Minibinder design against the Lactococcus transcriptional regulator Spx

Target sequence (Spx, possibly a single domain of it): MIKVYCKKGCGSTKRALDWFRKYQIEIKTFRINHISDDDLVEILSMSTKGFASIVKSSSRISSKNKQKLINLKDMNFNEGIKYLIENPNLLQTPIILGEKKSLVGFNPDDIRQFLPKKYRRKIIQNTKT

Starting minibinder, 82 residues: EEEEVFREAREEVRRYRVEGGPLEELKRRIVEALERGDEEELRRVAEEIWDVASNVQQAAVLYHAIRLVLRELERLRRRRRR

Predicted starting complex, target first:
Amino acid sequence: MIKVYCKKGCGSTKRALDWFRKYQIEIKTFRINHISDDDLVEILSMSTKGFASIVKSSSRISSKNKQKLINLKDMNFNEGIKYLIENPNLLQTPIILGEKKSLVGFNPDDIRQFLPKKYRRKIIQNTKT
Amino acid sequence: EEEEVFREAREEVRRYRVEGGPLEELKRRIVEALERGDEEELRRVAEEIWDVASNVQQAAVLYHAIRLVLRELERLRRRRRR
Repeated sequence: MIKVYCKKGCGSTKRALDWFRKYQIEIKTFRINHISDDDLVEILSMSTKGFASIVKSSSRISSKNKQKLINLKDMNFNEGIKYLIENPNLLQTPIILGEKKSLVGFNPDDIRQFLPKKYRRKIIQNTKT
Repeated sequence: EEEEVFREAREEVRRYRVEGGPLEELKRRIVEALERGDEEELRRVAEEIWDVASNVQQAAVLYHAIRLVLRELERLRRRRRR
């Protein structure tokens, strides 16, 4: 089962959703503000740079929220997770999570890790707010 | 079933390299707890990992491994209760 955490108006989210639709891959979508701490921990476990791997770059975030990114740098594991749950706008979207696979943001090469063998499915929308 | 969950997790955690004395000791405790099926020790180690400030990514790997085991055991036990 592939989960996609989405944000309205995010170009990378749109490109990822279009990609899954094009290849007819079954996904479940959720709003980014509904991301769980278990999913954040799982994504972090597959990351290379800790929190920096899953947040927006400073160039793509408002000046008001830049201080929040700076604050995050000094937080330990538990503090940072709680902080990101409370400040989901800091997270890079989309966040894509499958079985032992993840992708943060859209990358046309890396998203191919989610291709099933010889397998096509209609994209399934199941998230409501 | 439960024995296979512990064994697979043990092998995965053993192969994961960590840097730093605190995380190395915590990893060793996880491996030993998985070998014994000691769920209470796994929970104790997970609590201790929360304070590891210097390597968030490695802490996440070890913590997630524990959480995955405990969730899988609960899933198996719920199936039996039906």

The site is a largely helical surface of Spx with a hydrophobic patch formed by Val41, Leu44, Phe51, Phe77 and Ile81. The starting binder covers it with Ile49 and Trp50 from helix 3 and with Val56, Ala59, Ala60 and Tyr63 from helix 4. Binder Gln57 and Val61 meet target Ser45, and binder His64 lies against target Glu42. Salt bridges join binder Arg67 and Arg71 to target Asp38, and binder Glu12 to target Lys100.

All structures and binding outcomes here are computed, not measured. Each trial makes a change to the binder that is best so far, called the reference, and is compared with it.

1. Ile49→Phe puts an aromatic ring on helix 3, where the isoleucine rests against target Phe77. The variant is predicted to engage the target far less strongly than the reference does, and the starting design stays. No reliable pose emerges, so the new contacts are unknown. A rigid ring may need more room than exists beside Phe77.

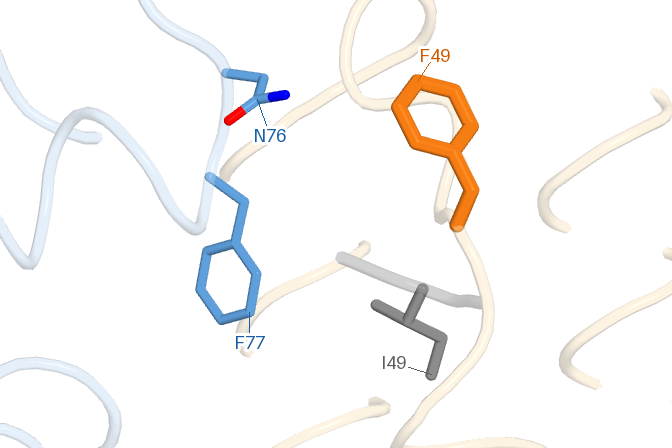
Ile49→Phe laid onto the earlier design's pose, with the old side chain gray, the new one orange and target Asn76 and Phe77 blue. In every panel, a dashed line is a polar contact in that particular model; some don't hold up in repeat predictions, and the text doesn't count them.

2. Ala59→Gly removes a helix 4 methyl group that sits against target Phe77. Once it is introduced, the modelled interaction strengthens, and the variant becomes the reference. Gly59 only grazes Phe77, while binder Ala53, in the loop before helix 4, now settles against the ring. Binder Ile49 eases off Phe77, and binder Gln57 loses its hydrogen bond to the backbone of target Ser45. Glycine usually costs helix stability, but here the vacated space probably lets Phe77 sit better against the loop.

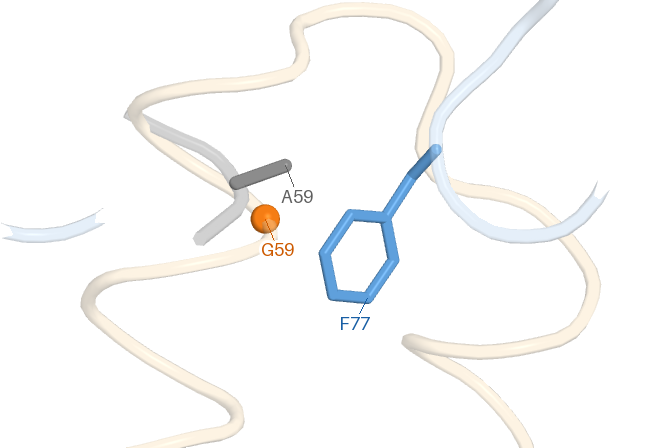
Ala59→Gly beside target Phe77.

3. Ala60→Met lengthens a helix 4 side chain that contacts target Leu44, Ser45 and Phe77. Predicted affinity decreases sharply relative to the reference, and the change is dropped. The binder cannot be placed with confidence. Helix 4 seems to approach the target too closely here to admit even a flexible chain like methionine.

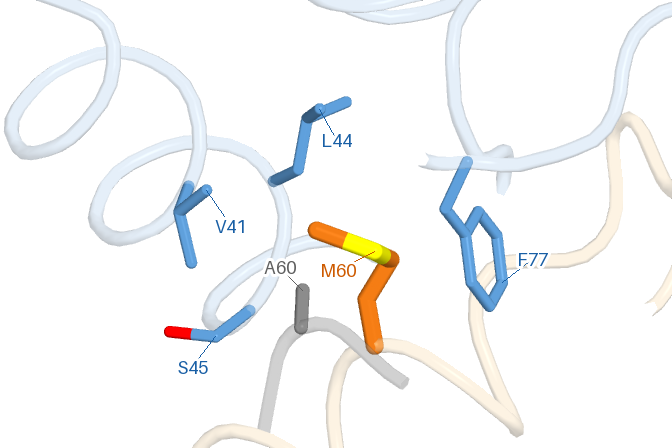
Ala60→Met with target Val41, Leu44, Ser45 and Phe77.

4. Gly59→Met adds a long hydrophobic side chain where the glycine just brushes target Phe77. Following this change, the target is expected to be bound far worse than by the reference, so Gly59 stays. There is no trustworthy pose to inspect. The order of glycine, then alanine, then methionine suggests that a side chain here competes with Phe77 for space.

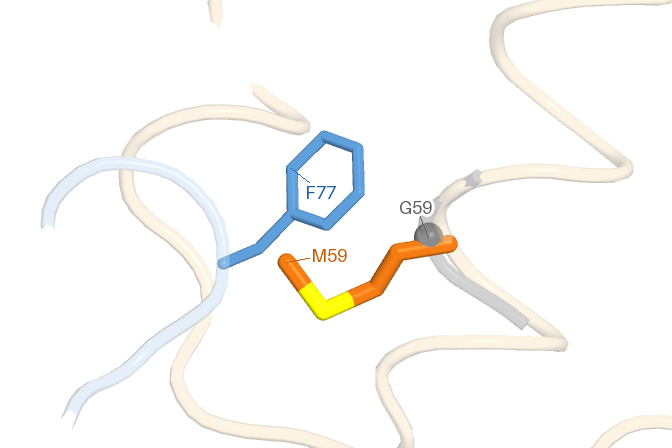
Gly59→Met beside target Phe77.

5. Ala60→Gly takes away the methyl group lying among target Leu44, Ser45 and Phe77. Relative to the reference, computed binding deteriorates greatly, and alanine is kept. The arrangement of the complex becomes uncertain. The methyl probably fills a small hollow, and a second glycine directly after Gly59 may also loosen helix 4.

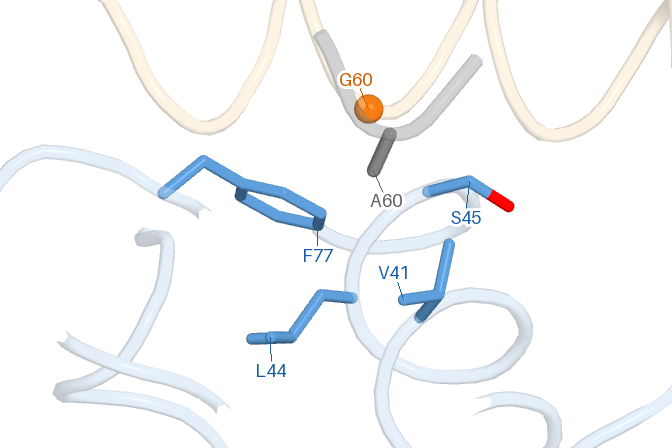
Ala60→Gly with target Val41, Leu44, Ser45 and Phe77.

6. Ala60→Val brings a branched side chain to the same contact with target Leu44, Ser45 and Phe77. This variant is predicted to engage the target much less strongly than the reference and is set aside. It yields no dependable pose. Valine adds only two carbons, but it branches next to the backbone, which likely crowds a tight contact and suits a helix less well than alanine does.

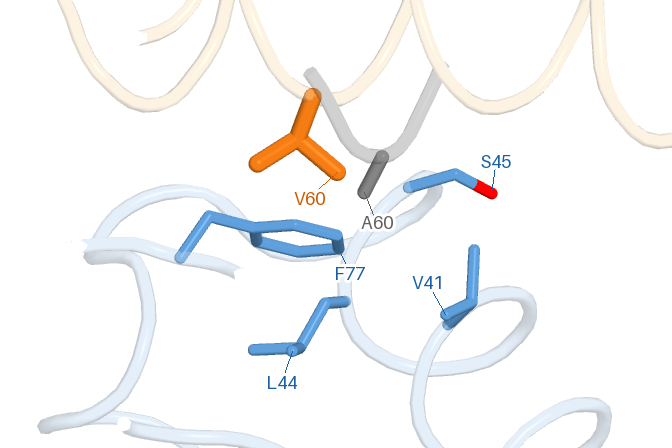
Ala60→Val with target Val41, Leu44, Ser45 and Phe77.

7. Val56→Asn places a polar amide near the start of helix 4, where the valine touches target Leu44, Gly50, Phe51 and Phe77. With it in place, the modelled interaction weakens severely, and the reference stands. New contacts cannot be assigned with confidence. Burying an amide on this mostly nonpolar surface would plausibly cost it hydrogen bonds to water while offering few replacements.

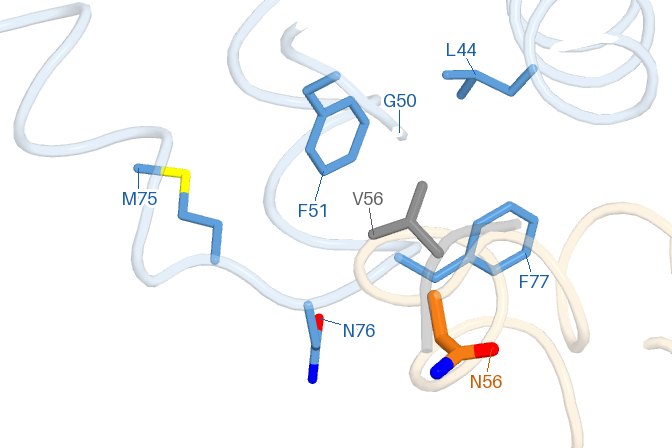
Val56→Asn laid onto the earlier design's pose, with target Leu44, Gly50, Phe51, Met75, Asn76 and Phe77.

8. Ile49→Phe is now made in the Gly59 background, where the isoleucine only skims target Phe77. Predicted affinity falls far below that of the reference, and the change is not kept. This time there is a pose, but a shifted one, with Phe49 against target Asn76, Asn78 and Glu79. Binder Glu48 gains a backbone hydrogen bond with target Asn78, binder Val52 meets Phe77, and binder Gln57 regains its bond to the backbone of target Ser45. However, binder Trp50 loses its packing against Phe77 and Asn78 and its backbone hydrogen bond with Asn78. The ring appears to move helix 3 out of position, and the new contacts apparently do not make up for those of Trp50.

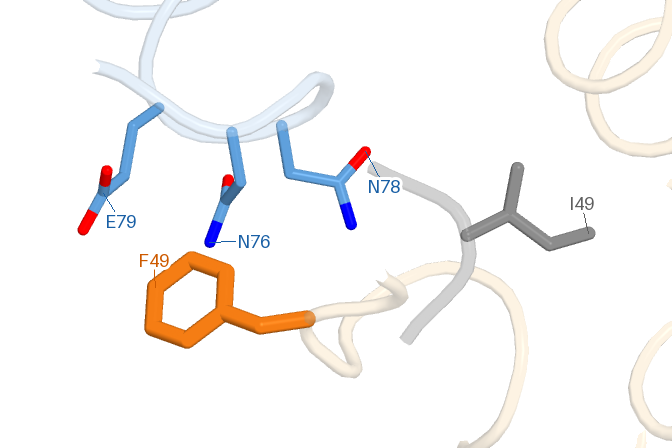
Ile49→Phe with the old binder laid onto the new pose, near target Asn76, Asn78 and Glu79.

9. Ala53→Trp puts the largest side chain into the loop, where the alanine both leans on target Phe77 and shares a backbone-to-backbone hydrogen bond with it. The target is expected to be bound much more weakly than by the reference, so Ala53 remains. No pose is well defined. A bond between backbones needs a close approach, which an indole ring probably obstructs.

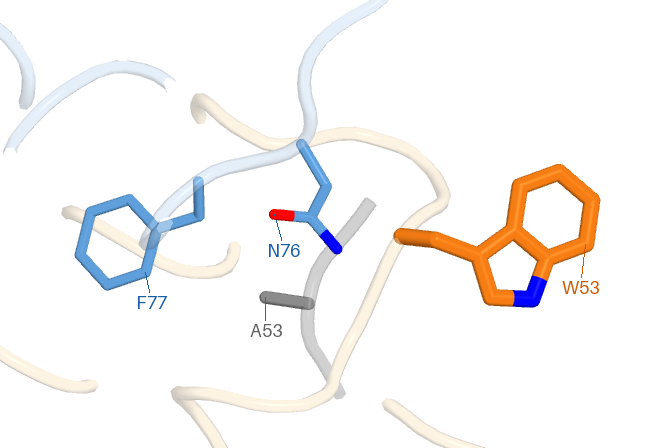
Ala53→Trp laid onto the earlier design's pose, with target Asn76 and Phe77.

10. Val56→Pro substitutes a cyclic residue for the valine that contacts target Leu44, Gly50, Phe51 and Phe77. Predicted binding improves, and this variant, carrying Gly59 and Pro56, becomes the reference. Pro56 keeps only the contacts with Phe51 and Phe77. Binder Ile49 closes on Phe77 again, while the salt bridge from binder Arg71 to target Asp38 is lost. The contacts alone do not explain the gain. Proline is often favorable in the first turn of a helix, so it may steady helix 4 while keeping the position nonpolar, as asparagine does not.

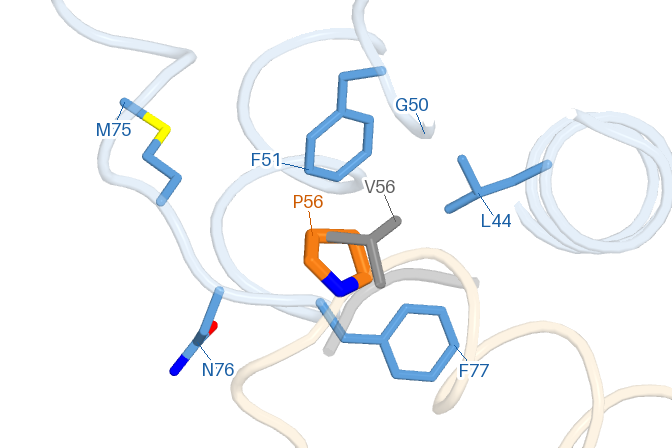
Val56→Pro with target Leu44, Gly50, Phe51, Met75, Asn76 and Phe77.

11. Ala60→Leu sets a larger, helix-friendly side chain where the alanine meets target Leu44, Ser45 and Phe77. In the prediction, the variant engages the target far less strongly than the reference, and it is discarded. Its placement on the target is unresolved. Since leucine and methionine both suit helices, bulk is the likeliest problem at this position.

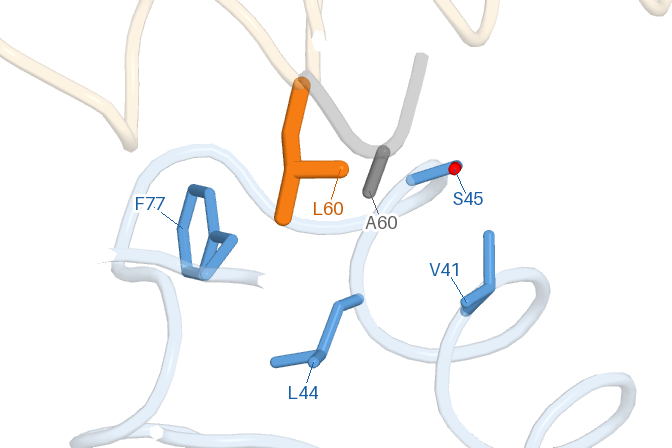
Ala60→Leu with target Val41, Leu44, Ser45 and Phe77.

12. Ala60→Gly removes the methyl facing target Leu44, Ser45 and Phe77, this time with Pro56 present. Once it is introduced, the computed interaction weakens greatly, and Ala60 is retained. Again no reliable pose results. Whatever proline contributes, it does not seem to offset the lost packing or the flexibility of adjacent glycines.

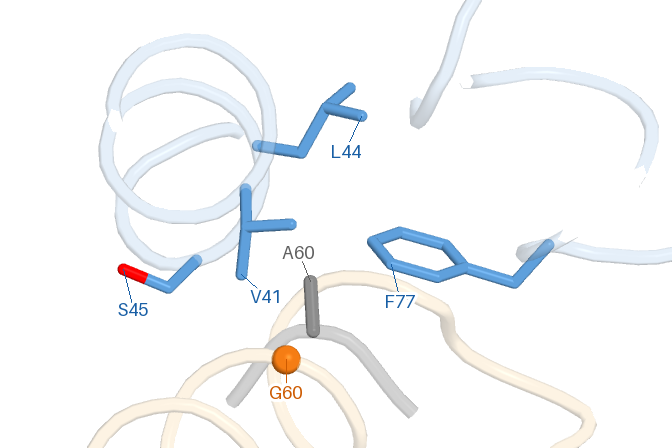
Ala60→Gly with target Val41, Leu44, Ser45 and Phe77.

13. His64→Asp introduces a negative charge on helix 4, where the histidine lies against target Glu42 and Ser45. Predicted affinity decreases relative to the reference, which keeps its histidine. Asp64 still touches Glu42 but no longer reaches Ser45, and binder Arg67 gains packing against target Asp38. Repulsion between the Asp64 and Glu42 carboxylates is a likely cause, together with the shorter reach.

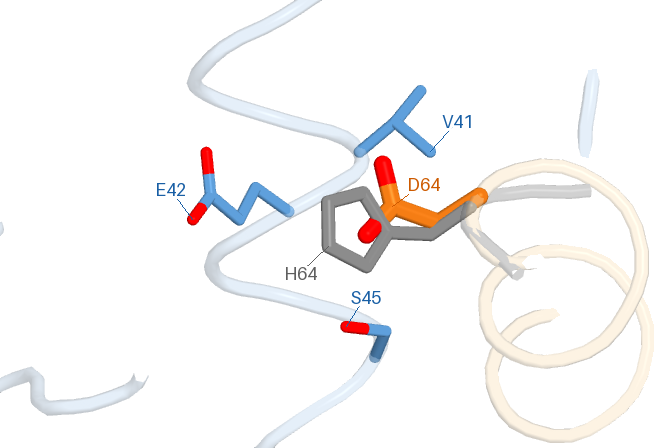
His64→Asp with target Val41, Glu42 and Ser45.

14. Asp51→Ala removes a charge from helix 3, at a residue in glancing contact with target Asn78. Following this change, the target is expected to be bound about as well as by the reference, and the change is not carried forward. Ala51 makes the same marginal contact, which suggests that this side chain contributes little to the interface.

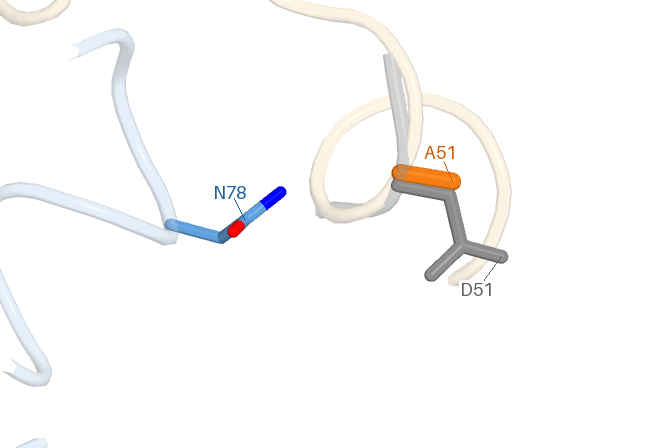
Asp51→Ala beside target Asn78.

15. Trp50→Leu shrinks a helix 3 residue that spans target Phe77, Asn78, Ile81 and Lys82 and makes a backbone hydrogen bond with Asn78. Relative to the reference, modelled binding deteriorates sharply, so tryptophan stays. Leu50 still touches Phe77 and Asn78, but loses Ile81, Lys82 and the hydrogen bond. Hydrophobicity alone seems insufficient here without the breadth and reach of the indole.

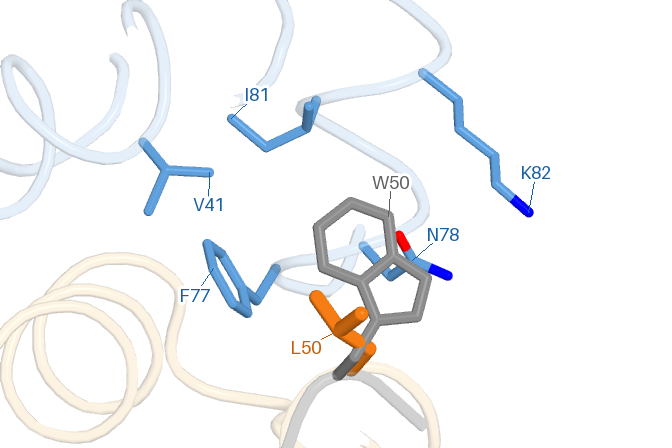
Trp50→Leu with target Val41, Phe77, Asn78, Ile81 and Lys82.

16. Ile49→Val trims one carbon from the helix 3 side chain resting on target Phe77. The variant is predicted to engage the target more strongly than the reference and replaces it. Val49 makes only light contact with Phe77. The salt bridge from binder Glu12 to target Lys100, seen in the starting design, reappears, while binder Pro56 loses contact with Phe77 and binder His64 with target Ser45. The contacts give no single explanation, but together with the phenylalanine trials they suggest that less bulk here leaves Phe77 better accommodated.

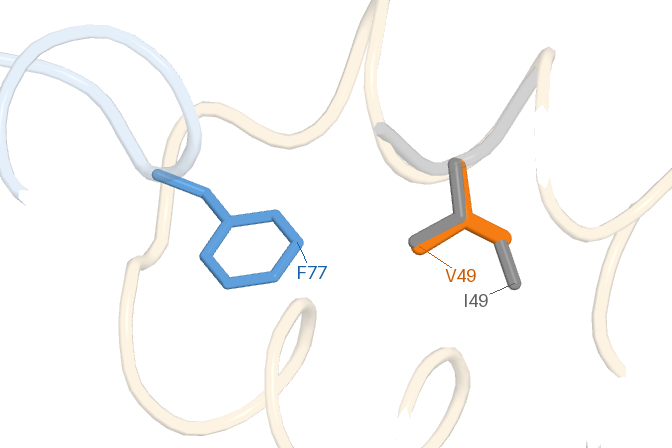
Ile49→Val beside target Phe77.

The best design overall is Ile49→Val/Val56→Pro/Ala59→Gly: EEEEVFREAREEVRRYRVEGGPLEELKRRIVEALERGDEEELRRVAEEVWDVASNPQQGAVLYHAIRLVLRELERLRRRRRR

It is predicted to bind far better than the starting design, and its interface is modelled with confidence. In this final model, binder Gln57 hydrogen-bonds to the backbone of target Ser47, and binder Arg71 again pairs with target Asp38.

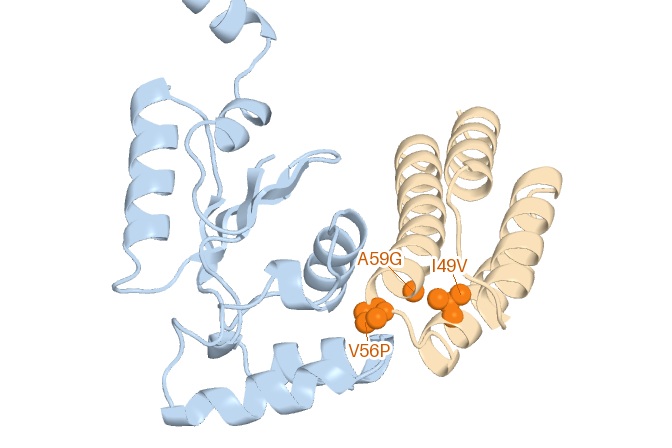
The whole final complex, with the target pale blue, the binder pale orange and the side chains that differ from the start as orange spheres.

The predictions favor a binder that surrounds target Phe77 without crowding it. On the binder, that means a broad tryptophan at 50 reaching to target Ile81 and Lys82, a small alanine at 53 that lets the backbones bond, and alanine at 60, where both glycine and every larger residue tried fare far worse. They also favor valine at 49, glycine at 59 and a compact nonpolar residue at 56, with proline the best of those tried against target Phe51.

Around this core, histidine is preferred to aspartate at binder position 64, next to target Glu42, while position 51 accepts aspartate or alanine. Binder Gln57, Val61 and Tyr63 and the salt bridges from Glu12, Arg67 and Arg71 complete the modelled interface, though no trial tests them directly. The predictions disfavor added bulk at binder positions 49, 53, 59 and 60, a polar amide at 56, an acid at 64, and trimming Trp50 or Ala60.